Our target is the probable GTP-binding protein EngB from a Spirochaetota bacterium: MKINTIRFVTSARIPSQYPKYNFPEFAFTGRSNVGKSSLINTLLGRKNIAKTGSKPGVTQTINFFCINEKISFADCPGFGYAKVSHNKRLEFIEMIHSYIISRPNLKLLFLLIDIRREPDENEQAIITKALNNNINVMILATKCDKVSKNEINNGISRICSILNINTEYVVPTSAKTGLGKNIILAMIQEYCK

We start from a 63-residue minibinder: MKFEEQLMANRFVYAMEQGDYEPKFEEYKKAMPEKKLKKMLKRIAENGKDVKKSVEKVLKKLK

In silico complex, binder last:
Amino acid sequence: MKINTIRFVTSARIPSQYPKYNFPEFAFTGRSNVGKSSLINTLLGRKNIAKTGSKPGVTQTINFFCINEKISFADCPGFGYAKVSHNKRLEFIEMIHSYIISRPNLKLLFLLIDIRREPDENEQAIITKALNNNINVMILATKCDKVSKNEINNGISRICSILNINTEYVVPTSAKTGLGKNIILAMIQEYCK
Amino acid sequence: MKFEEQLMANRFVYAMEQGDYEPKFEEYKKAMPEKKLKKMLKRIAENGKDVKKSVEKVLKKLK
Repeated sequence: MKINTIRFVTSARIPSQYPKYNFPEFAFTGRSNVGKSSLINTLLGRKNIAKTGSKPGVTQTINFFCINEKISFADCPGFGYAKVSHNKRLEFIEMIHSYIISRPNLKLLFLLIDIRREPDENEQAIITKALNNNINVMILATKCDKVSKNEINNGISRICSILNINTEYVVPTSAKTGLGKNIILAMIQEYCK
Repeated sequence: MKFEEQLMANRFVYAMEQGDYEPKFEEYKKAMPEKKLKKMLKRIAENGKDVKKSVEKVLKKLK
């Protein structure tokens, strides 16, 4: 799939604010600092595109981008960083859950997990919410350029053991090297046929 | 392709990108009809030029 045009559509916190189009939509979720913005920018072949819809010091939102005027990306706010309050973390998770429940054109949810970190109940809750609403999930193991091939394999096994999923659900990725880009773009293209 | 078949294809693409695809090829040859495997391989070739070369080698082995 070639990326020809990218347009920021809107930022939203609640379902009434979501874009009204019915394009097949692909959501990106994960912890703060997991490398989500870098991966999105690498997928799109642009710099700083994922940061376009946010203002410093404002409440976190879901940012919507239209790709080739026929595909939608939903960039969800990061969660689970240790320096945010418990209430703020719950707010972000609830925003993601409301999105999953309320967005009929969501086709595939990408859940980003740093290859070096263990997922917890937050990642499990997102997977469970998506599956209960008949939304497929793929795990993108990020920052794989920072570890060896053996460490990638061990990290994938650990993630799968904790989340109780098969390794086929996990794609190793690196925004720095482009690892996994072709797999992700091919998945998106399949839903657009 | 169904979602689960796409996941299998992803694993094959990853193996091809790492240069170690023969074990995955033998696994899939045993796991599905040859017609279905050929269809998957043709779709996998669209992932990029490096993968396309590996697909061509594997398709020759099916004949």

Let's walk the site, where residues numbered above 100 are the target's and the rest are the binder's. On the binder's first helix, F3 rests against L108, N136, M138, Y169 and M187, a largely nonpolar patch. Q6, L7, N10, R11, V13 and Y14 continue that face, and R43 on helix 3 pairs with target E190. All structures and shifts in binding here are computed from predicted interfaces, not measured.

## Variant 1: F3Y/Q18E

We add a hydroxyl to F3 in its patch, and a charge to Q18, which grazes target K149 and L179. So, F3Y/Q18E versus the start, our working design: predicted binding is far weaker. No reliable pose emerges. Burying a hydroxyl may be costly, but we can't separate the changes.

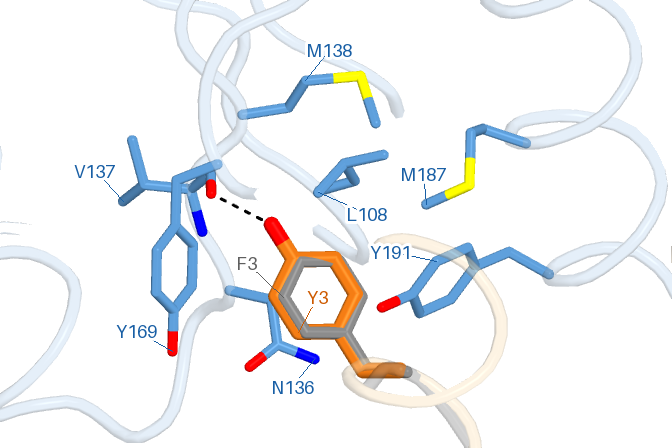
F3Y near target L108, M138, Y169 and M187, with the old side chain gray, the new orange and target residues blue. These views use one predicted model apiece and draw its polar contacts as dashes; the description keeps to bonds found in a majority of the models.

## Variant 2: R11V/Q18E

Now Q18E accompanies a valine at R11, which lies against target E168. Modeling suggests that the binder loses much of its affinity. Its placement is uncertain; perhaps the acidic E168 prefers a long, positive neighbor.

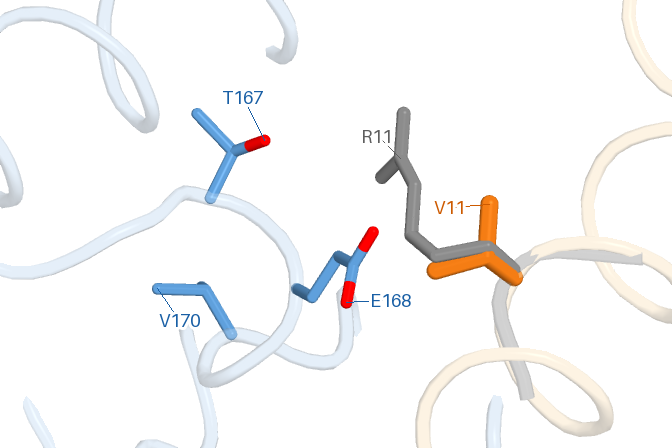
R11V, overlaid on the earlier design's pose, near target T167, E168 and V170.

## Variant 3: N10L/R43S

N10 touches target I183 and M187, while R43 forms the salt bridge to E190. When N10L/R43S enters the working design, predicted binding declines sharply. Without a dependable structure, crowding by leucine and a lost charge pair both remain plausible.

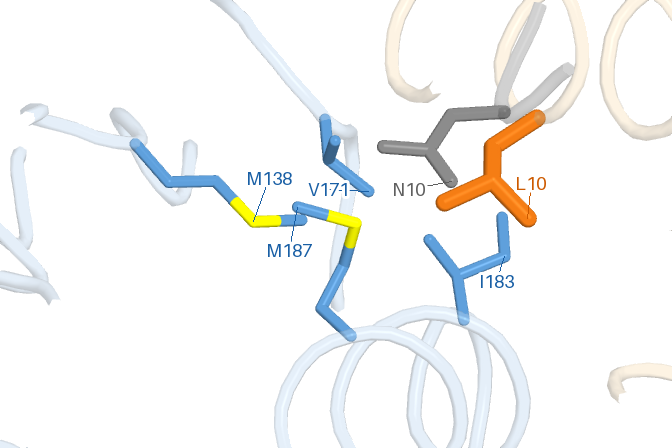
N10L among target M138, V171, I183 and M187.

## Variant 4: R11I/N47G

Here we change R11, beside target E168, and helix 3's N47, which brushes N182, I183 and A186. So, R11I/N47G versus the working design: modeled binding is much weaker. The complex is unresolved. Losing arginine may matter again, or glycine may loosen helix 3.

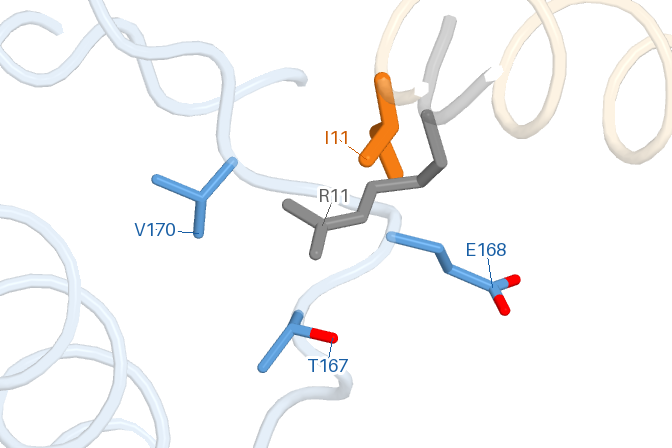
R11I beside target T167, E168 and V170.

## Variant 5: M8K/Q18Y

M8 only skims target E168, as Q18 does K149 and L179. Modeling suggests that, upon M8K/Q18Y, affinity falls steeply. We get no trustworthy pose, and those faint original contacts don't explain the drop.

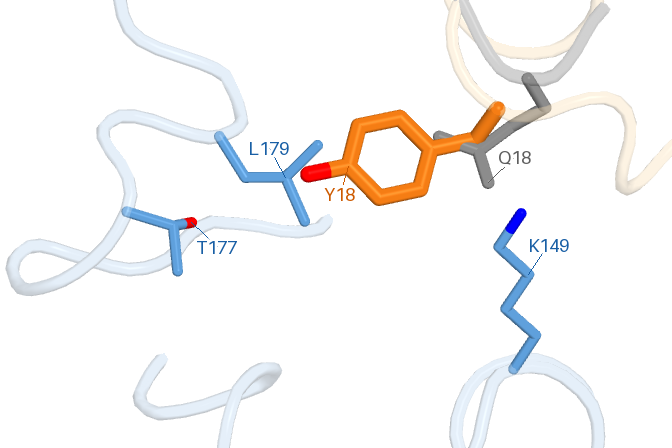
Q18Y near target K149, T177 and L179.

## Variant 6: L7A/N47Y

We shrink L7, which contacts target M138, E168 and Y169, and enlarge the lightly engaged N47. When L7A/N47Y is introduced, predicted binding improves, and this becomes our working design.

A7 keeps E168 and Y169 but releases M138, and F3 loses M187. Y47 now lies on target I183 and A186. Its ring plausibly covers that nonpolar helix surface better than asparagine could, though either change may supply the gain.

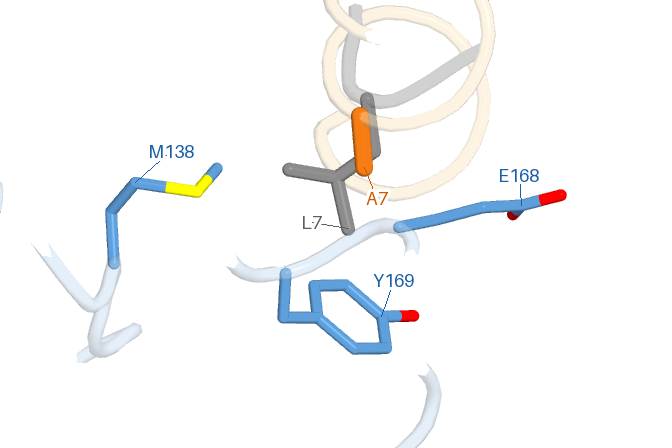
L7A beside target M138, E168 and Y169.

## Variant 7: Q18M/A45K

Q18 sits at the fringe by target K149 and L179; A45, on helix 3, has no lasting target contact. So, Q18M/A45K versus the working design: predicted binding is weaker. M18 settles against K149, while K45 stays unengaged, so the contacts offer no clear cause.

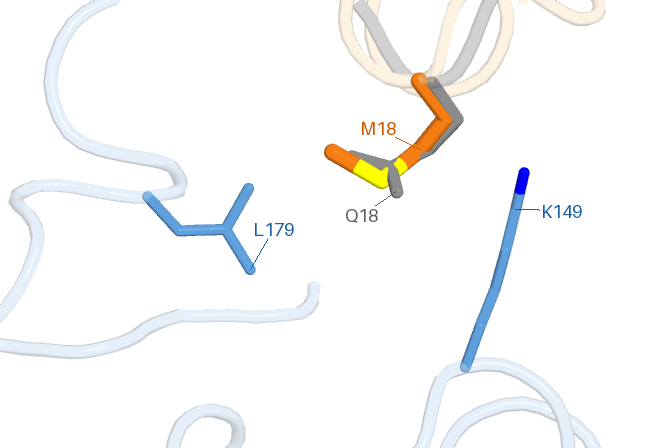
Q18M near target K149 and L179.

## Variant 8: Q6I/M8H

Q6 leans on target M187, and M8 hardly reaches E168. Modeling suggests that, upon Q6I/M8H, the binder suffers a large loss of affinity. It can't be placed reliably, and we can't assign the loss to either change.

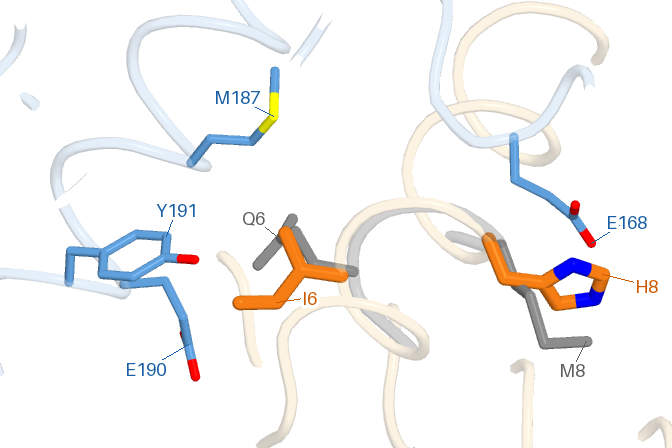
Q6I/M8H with target E168, M187, E190 and Y191.

## Variant 9: Q6I/E17Q

We pair Q6I with neutralizing E17, which grazes target L179, N182 and I183. When both enter the working design, computed binding declines.

I6 spreads from M187 onto E190 and Y191, and Q17 brushes only I183. Binder M1 gains E190, and N10 hydrogen-bonds to the backbone of E168 and V170. But Y14 leaves L179 and Y47 leaves I183, nonpolar losses that may outweigh the gains.

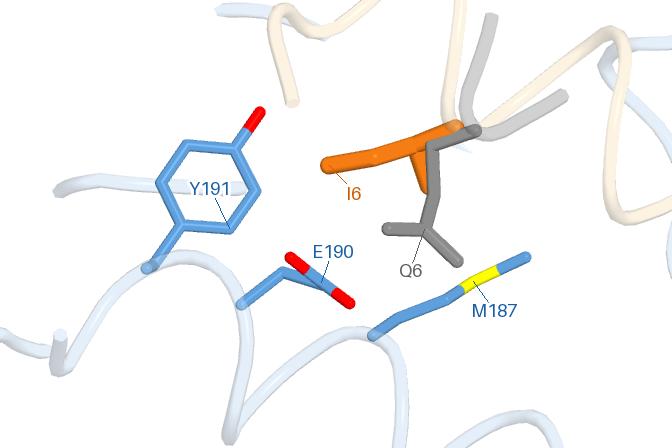
Q6I beside target M187, E190 and Y191.

## Variant 10: Q6I/Q18M

Two glutamines turn nonpolar: Q6, on target M187, and Q18, near K149 and L179. So, this variant versus the working design: predicted binding is far weaker.

I6, M1 and N10 gain the contacts we just saw, and M18 meets K149. However, N10 and V13 come off I183, and Y14 off L179. Helix 1 may be shifting away from its hydrophobic footing.

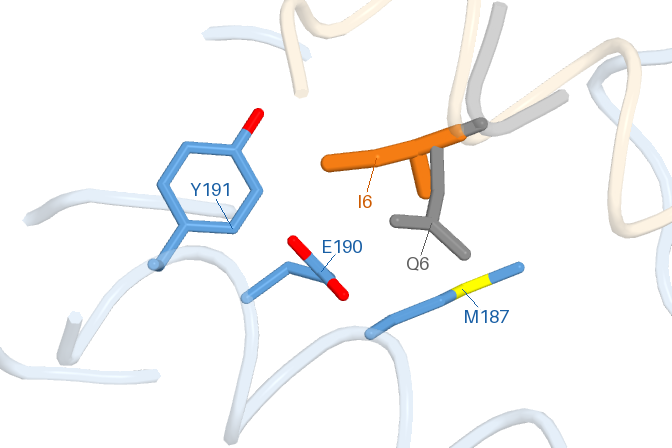
Q6I with target M187, E190 and Y191.

## Variant 11: Q6I/S54T

This time Q6I comes with a change at S54, on helix 4, which has no regular target partner. Modeling suggests that the binder loses affinity. I6 again covers M187, E190 and Y191 while T54 stays clear, but N10 loses M187 and Y47 loses I183. Isoleucine's contacts may come at other residues' expense.

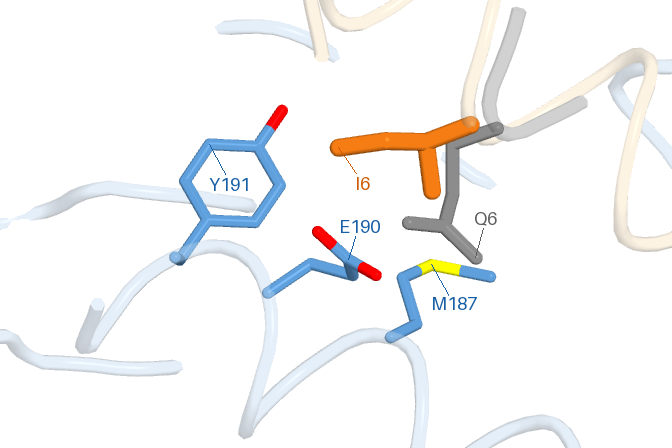
Q6I near target M187, E190 and Y191.

## Variant 12: M8H/N10A

M8 skims target E168, and N10 rests on I183 and M187. When M8H/N10A is introduced, predicted binding declines. H8 presses on E168, A10 only brushes M138, V171, I183 and M187, and Q6 trades M187 for Y191. The histidine or the looser packing at position 10 could be responsible.

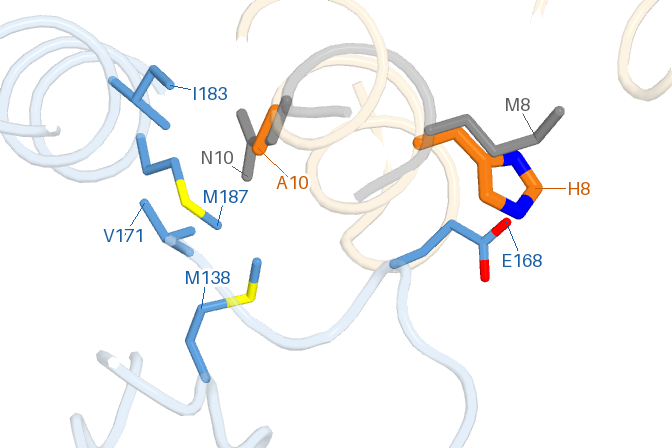
M8H/N10A with target M138, E168, V171, I183 and M187.

## Variant 13: N10Q/Y47N

We lengthen N10, on target I183 and M187, and revert Y47, on I183 and A186. So, N10Q/Y47N versus the working design: modeled binding is much weaker. No convincing pose appears. Removing the ring probably uncovers nonpolar surface, and glutamine may fit poorly.

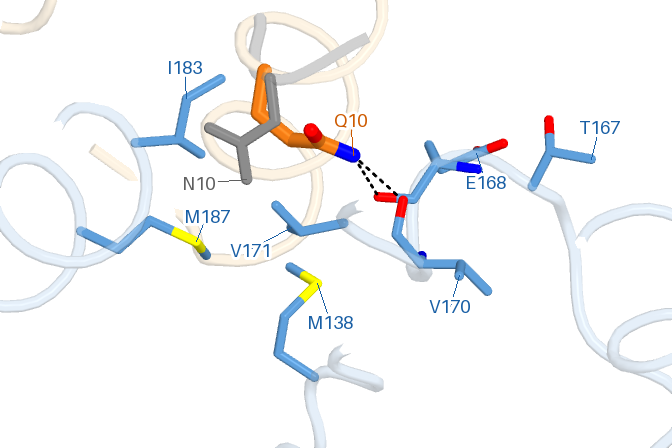
N10Q among target M138, V171, I183 and M187.

## Variant 14: N10A/V13A

Both residues touch target I183, and N10 also meets M187. Modeling suggests that, upon N10A/V13A, the binder gains affinity, so we carry both forward.

A13 still contacts I183, A10 grazes V171, I183 and M187, and Q6 moves from M187 to Y191. Two small side chains about a turn apart may let the helix seat better. Since N10A lost ground alongside M8H, we can't credit it alone.

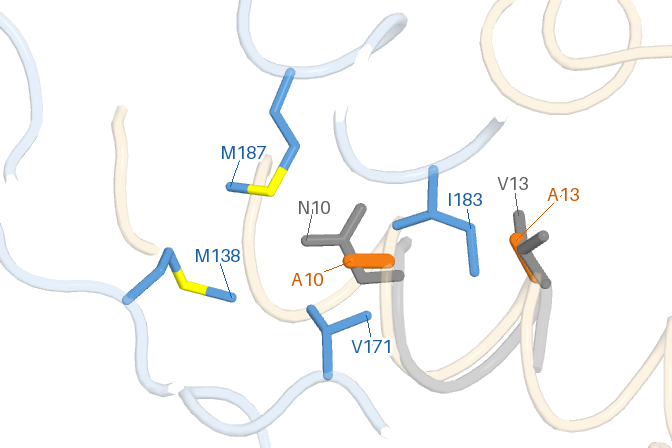
N10A/V13A facing target M138, V171, I183 and M187.

## Variant 15: Q18M/G48L

Q18 still skims target K149 and L179, while G48, in a loop, has no persistent target contact. When Q18M/G48L enters the new working design, predicted binding declines sharply.

M18 meets K149, L48 reaches N182 and I183, and binder K24 forms a salt bridge with E168. Yet R11 loses hydrogen bonds to the backbone of T167 and V170, and Y47 loses I183. Leucine may displace its tyrosine neighbor or strain the loop.

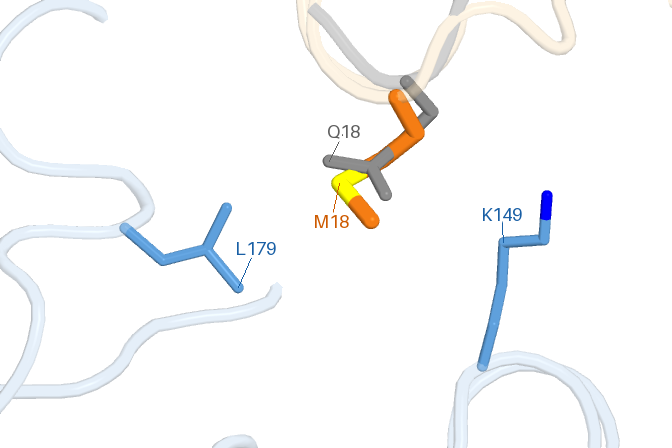
Q18M beside target K149 and L179.

## Variant 16: E4D/G48L

We combine that loop change with shortening E4, which lightly touches target Y169. So, E4D/G48L versus the working design: computed binding is far weaker. The pose is uncertain, but two large losses sharing G48L suggest that the loop needs glycine's small size or flexibility.

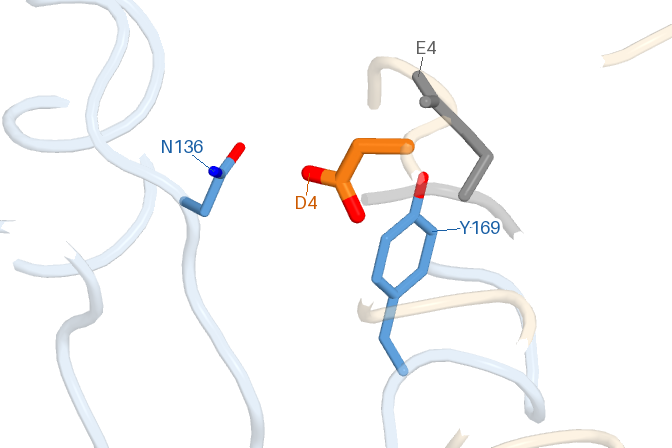
E4D near target N136 and Y169.

## Variant 17: E4D/Q6I

E4 grazes target Y169, and Q6 now rests on E190 and Y191. Modeling suggests that, upon E4D/Q6I, the binder retains about the same affinity, and the working design stands.

D4 hydrogen-bonds to Y169, I6 and A10 engage M187, and M1 gains E190. Meanwhile, Y14 loses L179 and Y47 loses I183, so gains and losses may cancel.

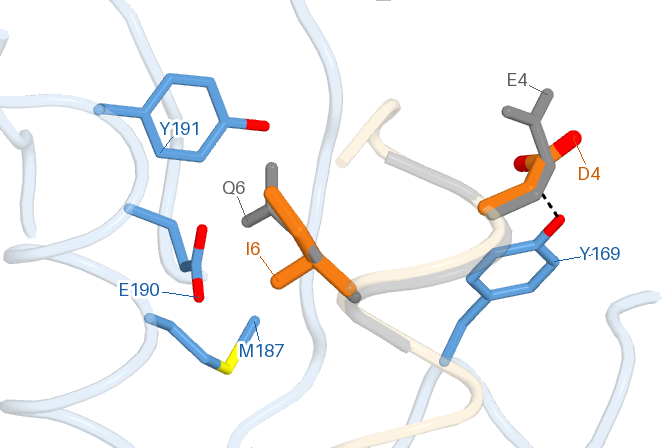
E4D/Q6I with target Y169, M187, E190 and Y191.

## What this target wants

Our best design carries L7A/N10A/V13A/N47Y and is predicted to bind far better than the start: MKFEEQAMAARFAYAMEQGDYEPKFEEYKKAMPEKKLKKMLKRIAEYGKDVKKSVEKVLKKLK

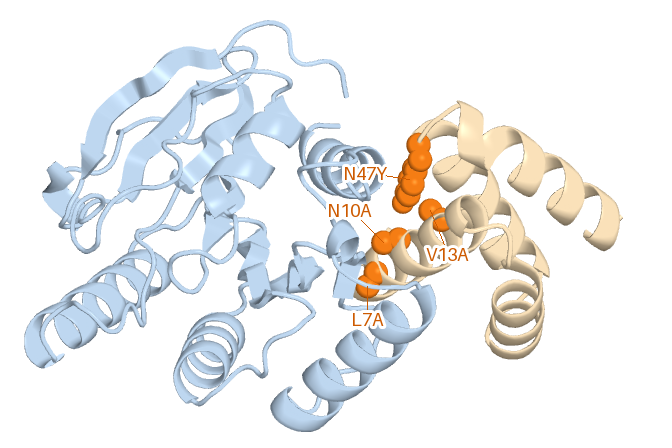
The final complex, with the target pale blue, the binder pale orange and the changed side chains as orange spheres.

The predictions favor aromatic side chains on the target's nonpolar patches: F3 on L108, M138 and Y169, Y14 on P172 and L179, and Y47 on I183 and A186. Between them, they favor alanines at binder positions 7, 10 and 13, though each arrived as half of a pair.

Long polar side chains complete this confidently modeled interface. R11 lies along target E168 and hydrogen-bonds to the backbone of T167 and V170, and Q6 rests on E190 and Y191. R43 and E46 form salt bridges with E190 and K193, respectively. Binder E27 remains near the like-charged E168, an untested possible weakness.

What should we avoid? The predictions disfavor variants with branched nonpolar residues at 11, larger residues at 10, leucine at 48, or the replacements tried at 3, 8 and 18, although none was tested alone. And no variant that gains contacts while pulling Y14 off L179 or Y47 off I183 is predicted to come out ahead.